Engineer: What is the starting design, and how does it sit on its target?

The target is a Cu-Zn family superoxide dismutase from Novosphingobium: MATANLTDGMGKSVGMARVEQTGTVMRLVAEVSGLSTGDHGIHLHTTGKCEAPAFASAGGHLNPSSHQHGSMNPAGPHLGDLPNVAVGADGKGALSFVLTGSAAELAASLLDADGTAVVVHASADDYKTDPSGNSGGRIACGVLNRPA

The binder is a nanobody of 125 residues: QVQLVESGGGVVQPGRSLRLSCAASGSIRSIKVMGWYRQAPGKQRELVASILSSDGDTNYADSVKGRFTISRDNSKNTMYLQMNSLKPEDTAVYYCYALIILRITGFIQEIQNYWGQGTQVTVSS

Predicted starting complex, target first:
């Protein structure tokens, strides 16, 4: 299991994410709070660095197969592409999503030497537009780490 | 348990049409995305067409634009692929795909990808 603390550009905690393995299945669970109502894009990024405020240090979406963005894109998706997290009127949202691929291949990609960041975006992912689904700026970020 | 069931595959001559259907059943809260993939012998599976449930927005592979039309019936959780002007290059196993919200527990949306078993489409003289 690996976990990430999600912080916004001012350093405020806005949630957590974790990757859990059950048998051969690997699941991403993310919980957020204090965000605007509506859908927010959420993605796994290639570099486990979360330098505020813009989080450019996380790089692009995790993409070992050199695909384009989006599950609705014939040239997609990225390995790091996830469904939107839906945030309610109370500013809270959460998802639990079964990642595509074997648990062994996913662990190798997510926990490599470069690490992996979980990034939450300002707007919804449209599931098709390269490179980020028109999801807007990066508003929260956290690095996936194995427990000590 | 969620199932995706395809129908409508078969053997046809070039230039003819087929209509594929995919019905989603089981304990489903809602469907976010549906689509059709295909896989020819010796090739990777590729997305052919997709449709977003929220607004009906569609996307197509370049190789099928103008010939194939994806549509859906929200009342039945059913998606269709109308395949016109079929070519030998369209020969493949066609798979139904869906991104499904299974349930909402509290405020957590449980989301998973689902695949059908596939239906063979063969275009030959």
């Amino acid at each position: 299991m690996a976990t990430a603390n999600l912080t916004d550009g001012m350093g405020k905690s806005v949630g957590m994410a974790r990757v859990e393995q059950t048998g051969t299945v690997m699941r991403l669970v993310a919980e957020v709070s204090g965000l605007s109502t509506g859908d927010h894009g959420i993605h796994l990024h290639t570099t486990g660095k979360c330098e505020a405020p813009a989080f450019a240090s996380a790089g692009g979406h995790l993409n070992p197969s050199s695909h384009q963005h989006g599950s609705m894109n014939p040239a997609g998706p990225h390995l790091g592409d996830l469904p939107n997290v839906a945030v309610g009127a109370d500013g809270k949202g959460a998802l639990s999503f079964v990642l595509t691929g074997s648990a062994a291949e996913l662990a190798a990609s997510l926990l490599d030497a470069d690490g992996t960041a979980v990034v939450v975006h300002a707007s919804a992912d449209d599931y098709k537009t390269d490179p980020s689904g028109n999801s807007g700026g990066r508003i929260a970020c956290g690095v996936l780490n194995r427990p000590a | 348990q969620v199932q995706l069931v395809e129908s409508g595959g078969g053997v046809v001559q070039p230039g003819r049409s087929l209509r594929l259907s995919c019905a989603a059943s089981g304990s489903i809260r809602s469907i976010k995305v549906m689509g059709w993939y295909r896989q020819a012998p010796g090739k990777q599976r590729e997305l052919v067409a997709s449709i977003l449930s929220s607004d009906g927005d569609t996307n197509y592979a370049d190789s099928v634009k103008g010939r194939f039309t994806i549509s859906r019936d929200n009342s039945k959780n059913t998606m269709y692929l109308q395949m016109n002007s079929l070519k030998p290059e369209d020969t493949a196993v066609y798979y139904c795909y869906a991104l499904i919200i299974l349930r909402i527990t509290g405020f957590i949306q449980e989301i998973q990808n689902y695949w059908g078993q596939g239906t063979q489409v063969t275009v030959s003289s």

Analyst: Structures and binding outcomes here are all computer predictions, not measurements. Numbering is sequential along each chain, without an antibody scheme. The binder's CDR3 runs beside the target's strand from Ala94 to Val98, making backbone hydrogen bonds. Its CDR1, CDR2 and nearby framework surround the target's loop residues Met72, Pro74 and Tyr127, and its Asp57 forms a salt bridge with target Lys128.

Engineer: The first round makes F107Y and I111Y in CDR3. Phe107 lies against target Lys92, Gly93 and Ala94, and Ile111 against target Pro83 and Phe97. What happens?

Analyst: The design ranks higher and becomes the baseline. Tyr107 hydrogen-bonds to target Glu31. Tyr111 keeps the backbone bonds to target Ser96 and Val98 and adds Leu95 to its contacts, plausibly covering that hydrophobic patch more fully. Either edit could be responsible.

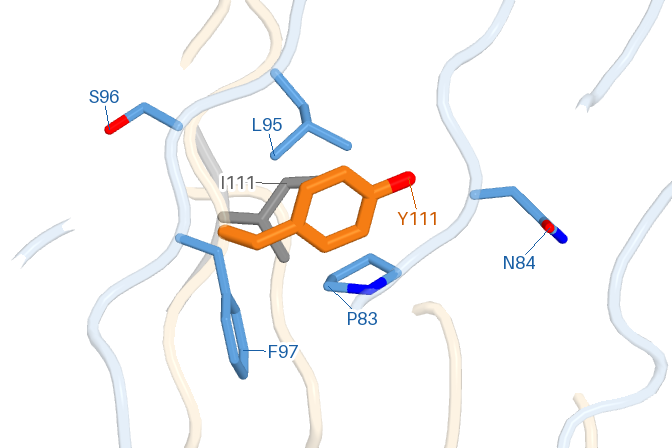
I111Y beside target Pro83, Leu95 and Phe97, with the old side chain gray, the new one orange and target residues blue. In every panel, a dashed line is a polar contact in that particular model; the discussion ignores those that don't recur across predictions.

Engineer: What about S50W with L52Y in CDR2? Ser50 touches target Met72 and hydrogen-bonds to its backbone, while Leu52 meets target Met72 and Tyr127.

Analyst: The pair is predicted to bind far worse, and no reliable pose emerges. Two large rings may crowd the space around Met72.

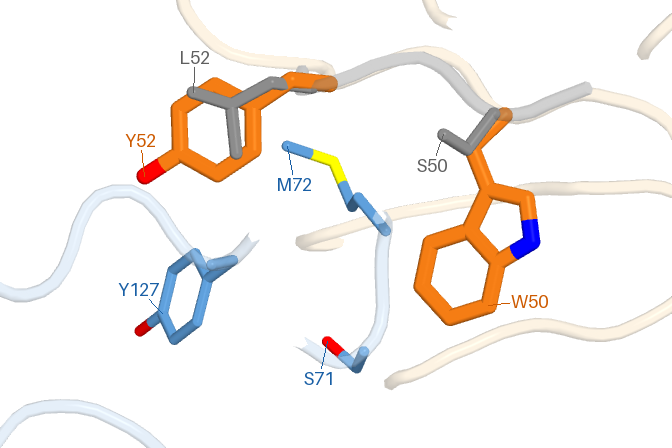
S50W and L52Y near target Met72 and Tyr127.

Engineer: In CDR3, Leu99 rests against target Pro83 and Phe97. How does L99I fare?

Analyst: It ranks far lower. Ile99 loses both partners and only grazes target Ser71. Isoleucine is just as hydrophobic but branches nearer the backbone, so shape probably matters here.

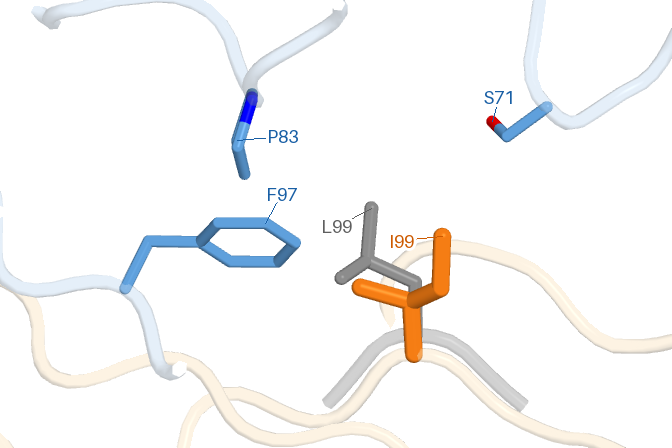
L99I with target Ser71, Pro83 and Phe97.

Engineer: Asn113, also in CDR3, touches target Phe97. What does N113Y do?

Analyst: The modelled interaction gets weaker. Tyr113 keeps Phe97 and hydrogen-bonds to target Ser71, whose backbone also gains a bond from binder Tyr97. Those added contacts don't explain the decline.

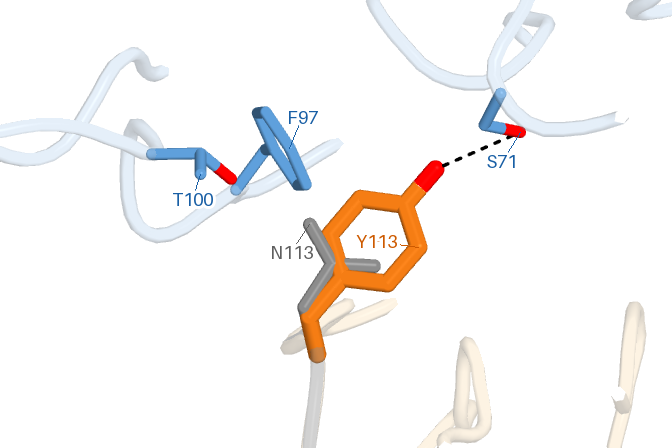
N113Y with target Ser71, Phe97 and Thr100.

Engineer: And N113I, replacing that same asparagine beside target Phe97?

Analyst: That is a far poorer predicted binder, although Ile113 still meets Phe97. With both replacements falling short, the site may prefer a small polar amide.

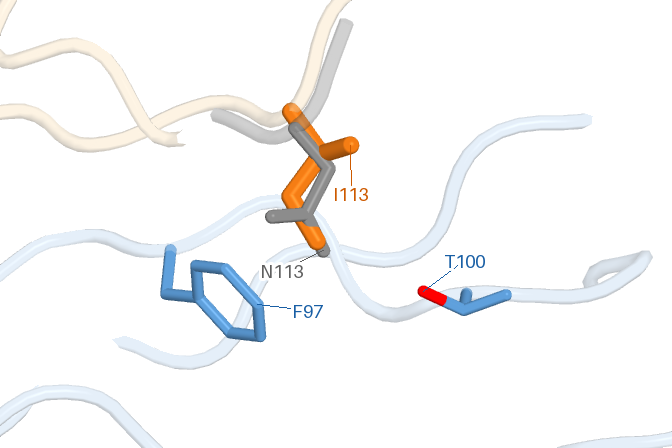
N113I near target Phe97 and Thr100.

Engineer: Next come V33L in CDR1 and S50R. Val33 touches target Met72, and Ser50 bonds to that residue's backbone.

Analyst: Predicted binding is much worse, and the pose shifts. Leu33 now meets target Tyr127, and Arg50 bonds to the Tyr127 backbone. Binder Leu47 and Leu52 also leave Met72, suggesting that the larger side chains together displace the nanobody from this loop.

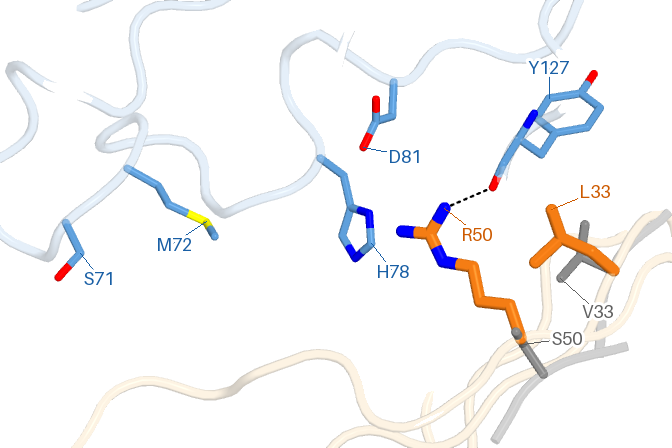
V33L and S50R around target Met72 and Tyr127.

Engineer: How about S50N and N113D, changing the serine bonded to target Met72 and the asparagine against target Phe97?

Analyst: The design ranks far lower and has no dependable placement. Asparagine may fit the serine's space badly, or aspartate may bring an unpaired charge beside a hydrophobic ring.

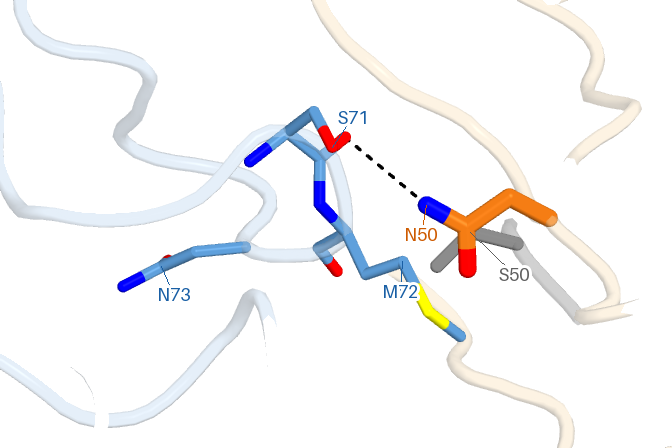
S50N beside target Ser71, Met72 and Asn73.

Engineer: Take L52I with L99M. Leu52 contacts target Met72 and Tyr127, and Leu99 contacts target Pro83 and Phe97.

Analyst: The modelled interaction becomes much weaker. Ile52 keeps only Met72, while Met99 holds Pro83 but trades Phe97 for Tyr127. Both edits preserve hydrophobicity, yet each loses an aromatic partner, which may account for the drop.

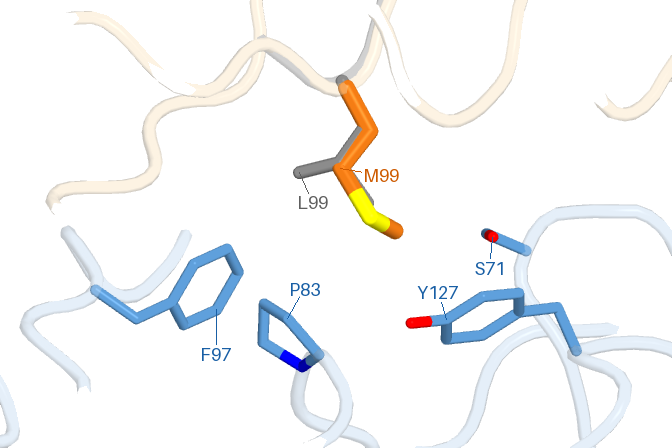
L99M among target Pro83, Phe97 and Tyr127.

Engineer: What of N59H and Y111R? Asn59 in CDR2 bonds to the target's Met72 backbone, and Tyr111 covers target Pro83, Leu95 and Phe97.

Analyst: They give a far poorer predicted binder, in a shifted pose. His59 merely brushes target Lys128, and binder Ser50 loses its Met72 bond too. Arg111 bonds to the backbone of target Asn84 but gives up Phe97 and the Val98 backbone bond. Disturbing both patches is the likely cost.

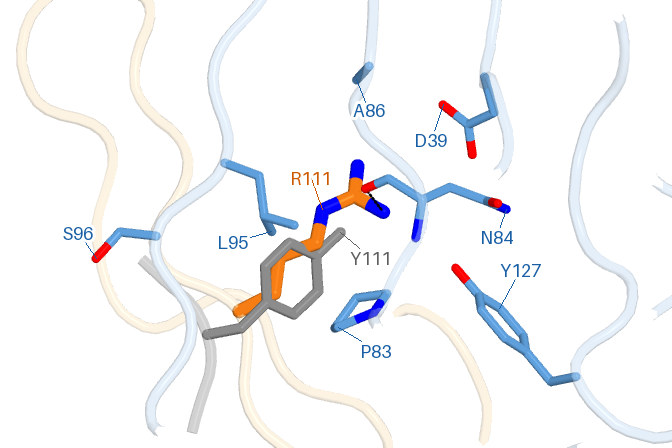
Y111R with target Pro83, Asn84, Leu95 and Ser96.

Engineer: Now L52V and Y111F, trimming the leucine against target Met72 and Tyr127 and the tyrosine on the target's Pro83 patch.

Analyst: This ranks far lower. Phe111 retains the tyrosine's contacts, whereas Val52 has no stable partner and binder Ser50 loses its bond to Met72. That points toward valine being too short, though the edit isn't isolated.

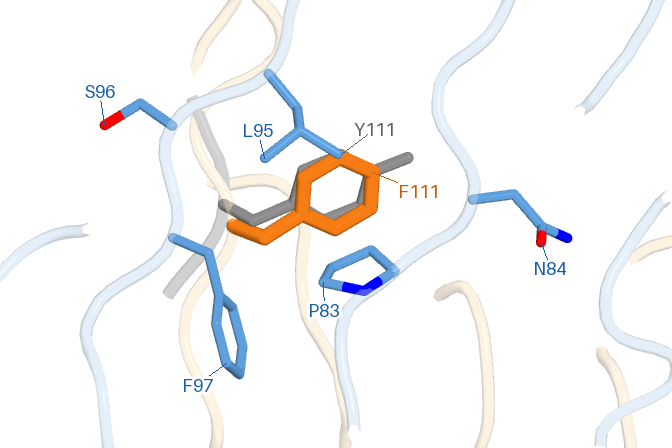
Y111F beside target Pro83, Leu95 and Phe97.

Engineer: What follows from Y107L and E110D in CDR3? Tyr107 bonds to target Glu31 and touches Gly93 and Ala94, while Glu110 skims target Ser96.

Analyst: The ranking is essentially unchanged, and the baseline stays. Leu107 meets target Lys92, and Asp110 gains a salt bridge to target Arg27 and a hydrogen bond to Ser96. Gains and losses may cancel, or these contacts may matter little.

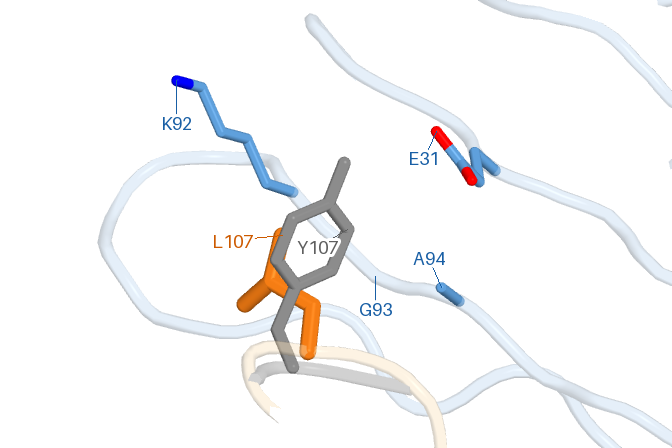
Y107L near target Glu31, Lys92 and Ala94.

Engineer: Then L52K and Y107G. Again, Leu52 touches target Met72 and Tyr127, and Tyr107 bonds to target Glu31.

Analyst: The pair is predicted to bind better and is the new baseline. Lys52 lies against Met72, and Gly107 hardly reaches target Ala94. Binder Val33 gains target Tyr127, and binder Asn59 gains target Lys128. Lysine's flexible hydrocarbon stem may suit Met72, and the Glu31 bond looks dispensable, but neither edit can take sole credit.

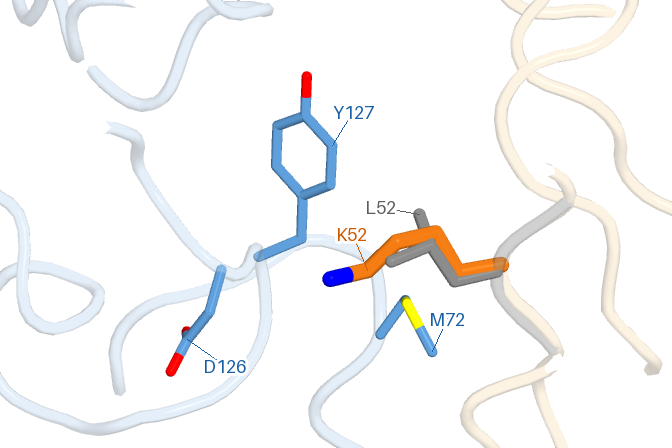
L52K with target Met72, Asp126 and Tyr127.

Engineer: Consider Q109I and Y111T in CDR3. Gln109 makes backbone bonds with target Ala94 and Ser96, and Tyr111 bonds to the same strand while covering Pro83, Leu95 and Phe97.

Analyst: The modelled interaction is far weaker, with no trustworthy pose. Both new residues generally suit strands, so losing the ring's hydrophobic coverage is a plausible cause, although Ile109 may contribute.

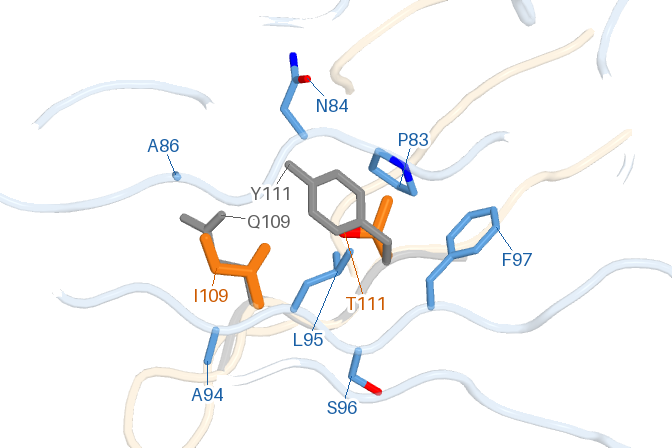
Q109I and Y111T along target Ala94 to Phe97, near Pro83.

Engineer: Val33 now touches target Met72 and Tyr127. What does V33I do?

Analyst: It ranks higher and is carried forward. Ile33 keeps both partners, and binder Lys52 now reaches Tyr127 too. One extra methyl group probably fills the space between these side chains more snugly.

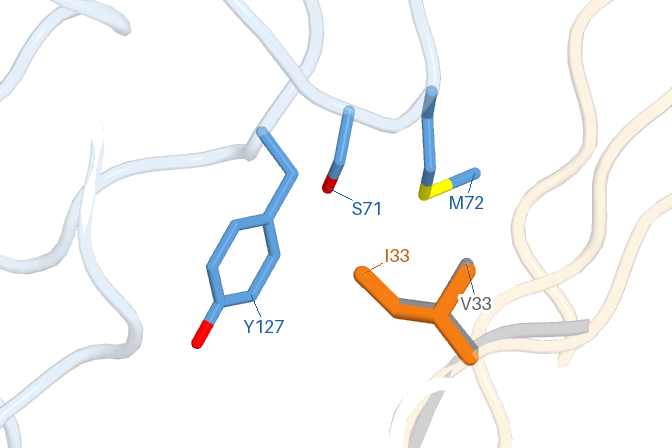
V33I beside target Met72 and Tyr127.

Engineer: And L99Q, at the leucine against target Pro83 and Phe97?

Analyst: Predicted binding is worse. Gln99 keeps Pro83 but loses Phe97, as every replacement here has. A polar amide likely suits this hydrophobic spot less well.

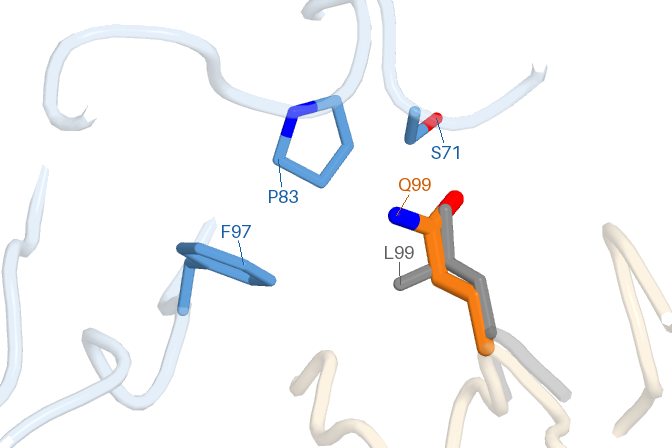
L99Q with target Ser71, Pro83 and Phe97.

Engineer: What about G107L with Y111F? Gly107 grazes target Ala94, and Tyr111 covers target Pro83, Leu95 and Phe97.

Analyst: It ranks about level, so the baseline stands. Leu107 touches target Lys92, Phe111 keeps the tyrosine's contacts, and binder Lys52 loses target Tyr127. The ring at 111 seems to matter more than its hydroxyl.

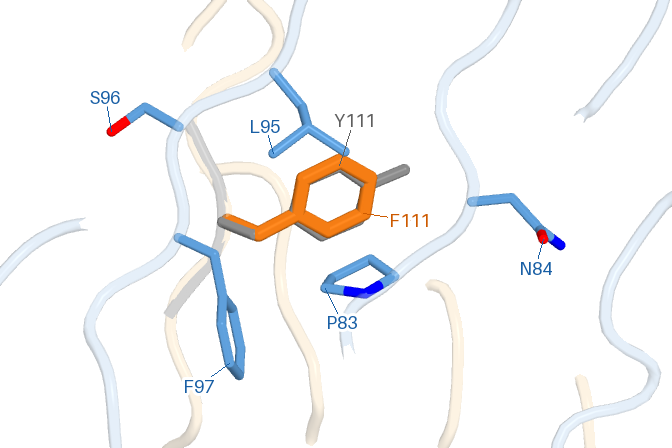
Y111F against target Pro83, Leu95 and Phe97.

Engineer: The binder's own Tyr97, in CDR3, only brushes target Ser71. How does Y97W do?

Analyst: The modelled interaction stays much the same, and the edit isn't kept. Trp97 settles against Ser71 while binder Asn113 loses target Phe97, possibly an even trade.

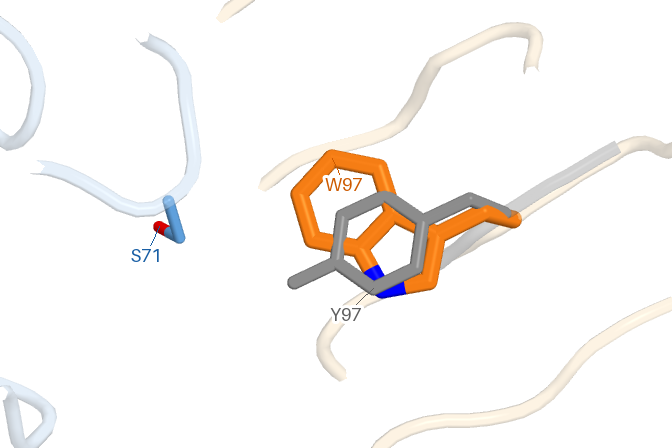
Y97W beside target Ser71.

Engineer: Which design is best overall?

Analyst: The one carrying V33I, L52K, F107G and I111Y relative to the start. It is predicted to bind far better than the starting design, with a confidently modelled interface.

Its sequence is: QVQLVESGGGVVQPGRSLRLSCAASGSIRSIKIMGWYRQAPGKQRELVASIKSSDGDTNYADSVKGRFTISRDNSKNTMYLQMNSLKPEDTAVYYCYALIILRITGGIQEYQNYWGQGTQVTVSS

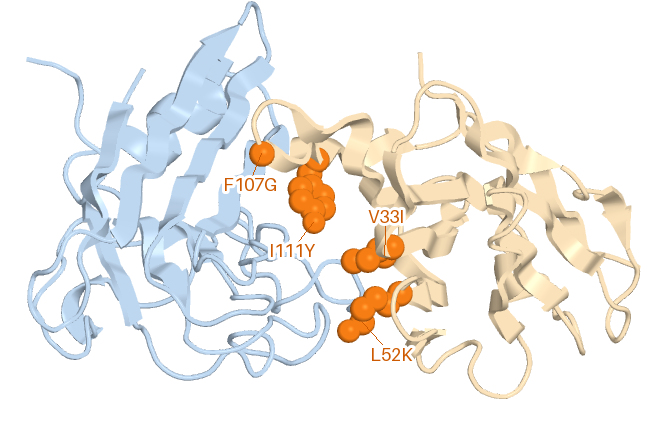
The whole final complex, with the target pale blue, the binder pale orange and side chains that differ from the start as orange spheres.

Engineer: So what does this target want from a binder?

Analyst: The predictions favor holding two patches together. Around target Met72 and Tyr127, they favor isoleucine at binder position 33 and lysine or leucine at 52. Ser50 and Asn59 supply hydrogen bonds to the Met72 backbone, Leu47 adds hydrophobic contact, and Asp57 pairs with target Lys128.

Along the target's strand, they favor backbone pairing through binder positions 109 and 111, an aromatic ring at 111 over target Pro83, Leu95 and Phe97, leucine at 99 and asparagine at 113. Binder position 107 appears tolerant, even of glycine.

They disfavor replacing the binder's Leu99 or Asn113. On the less certain evidence of paired edits, they also disfavor enlarging Ser50, putting valine or isoleucine at 52, and removing the ring at 111. Extra hydrogen bonds alone do not reliably improve predicted binding.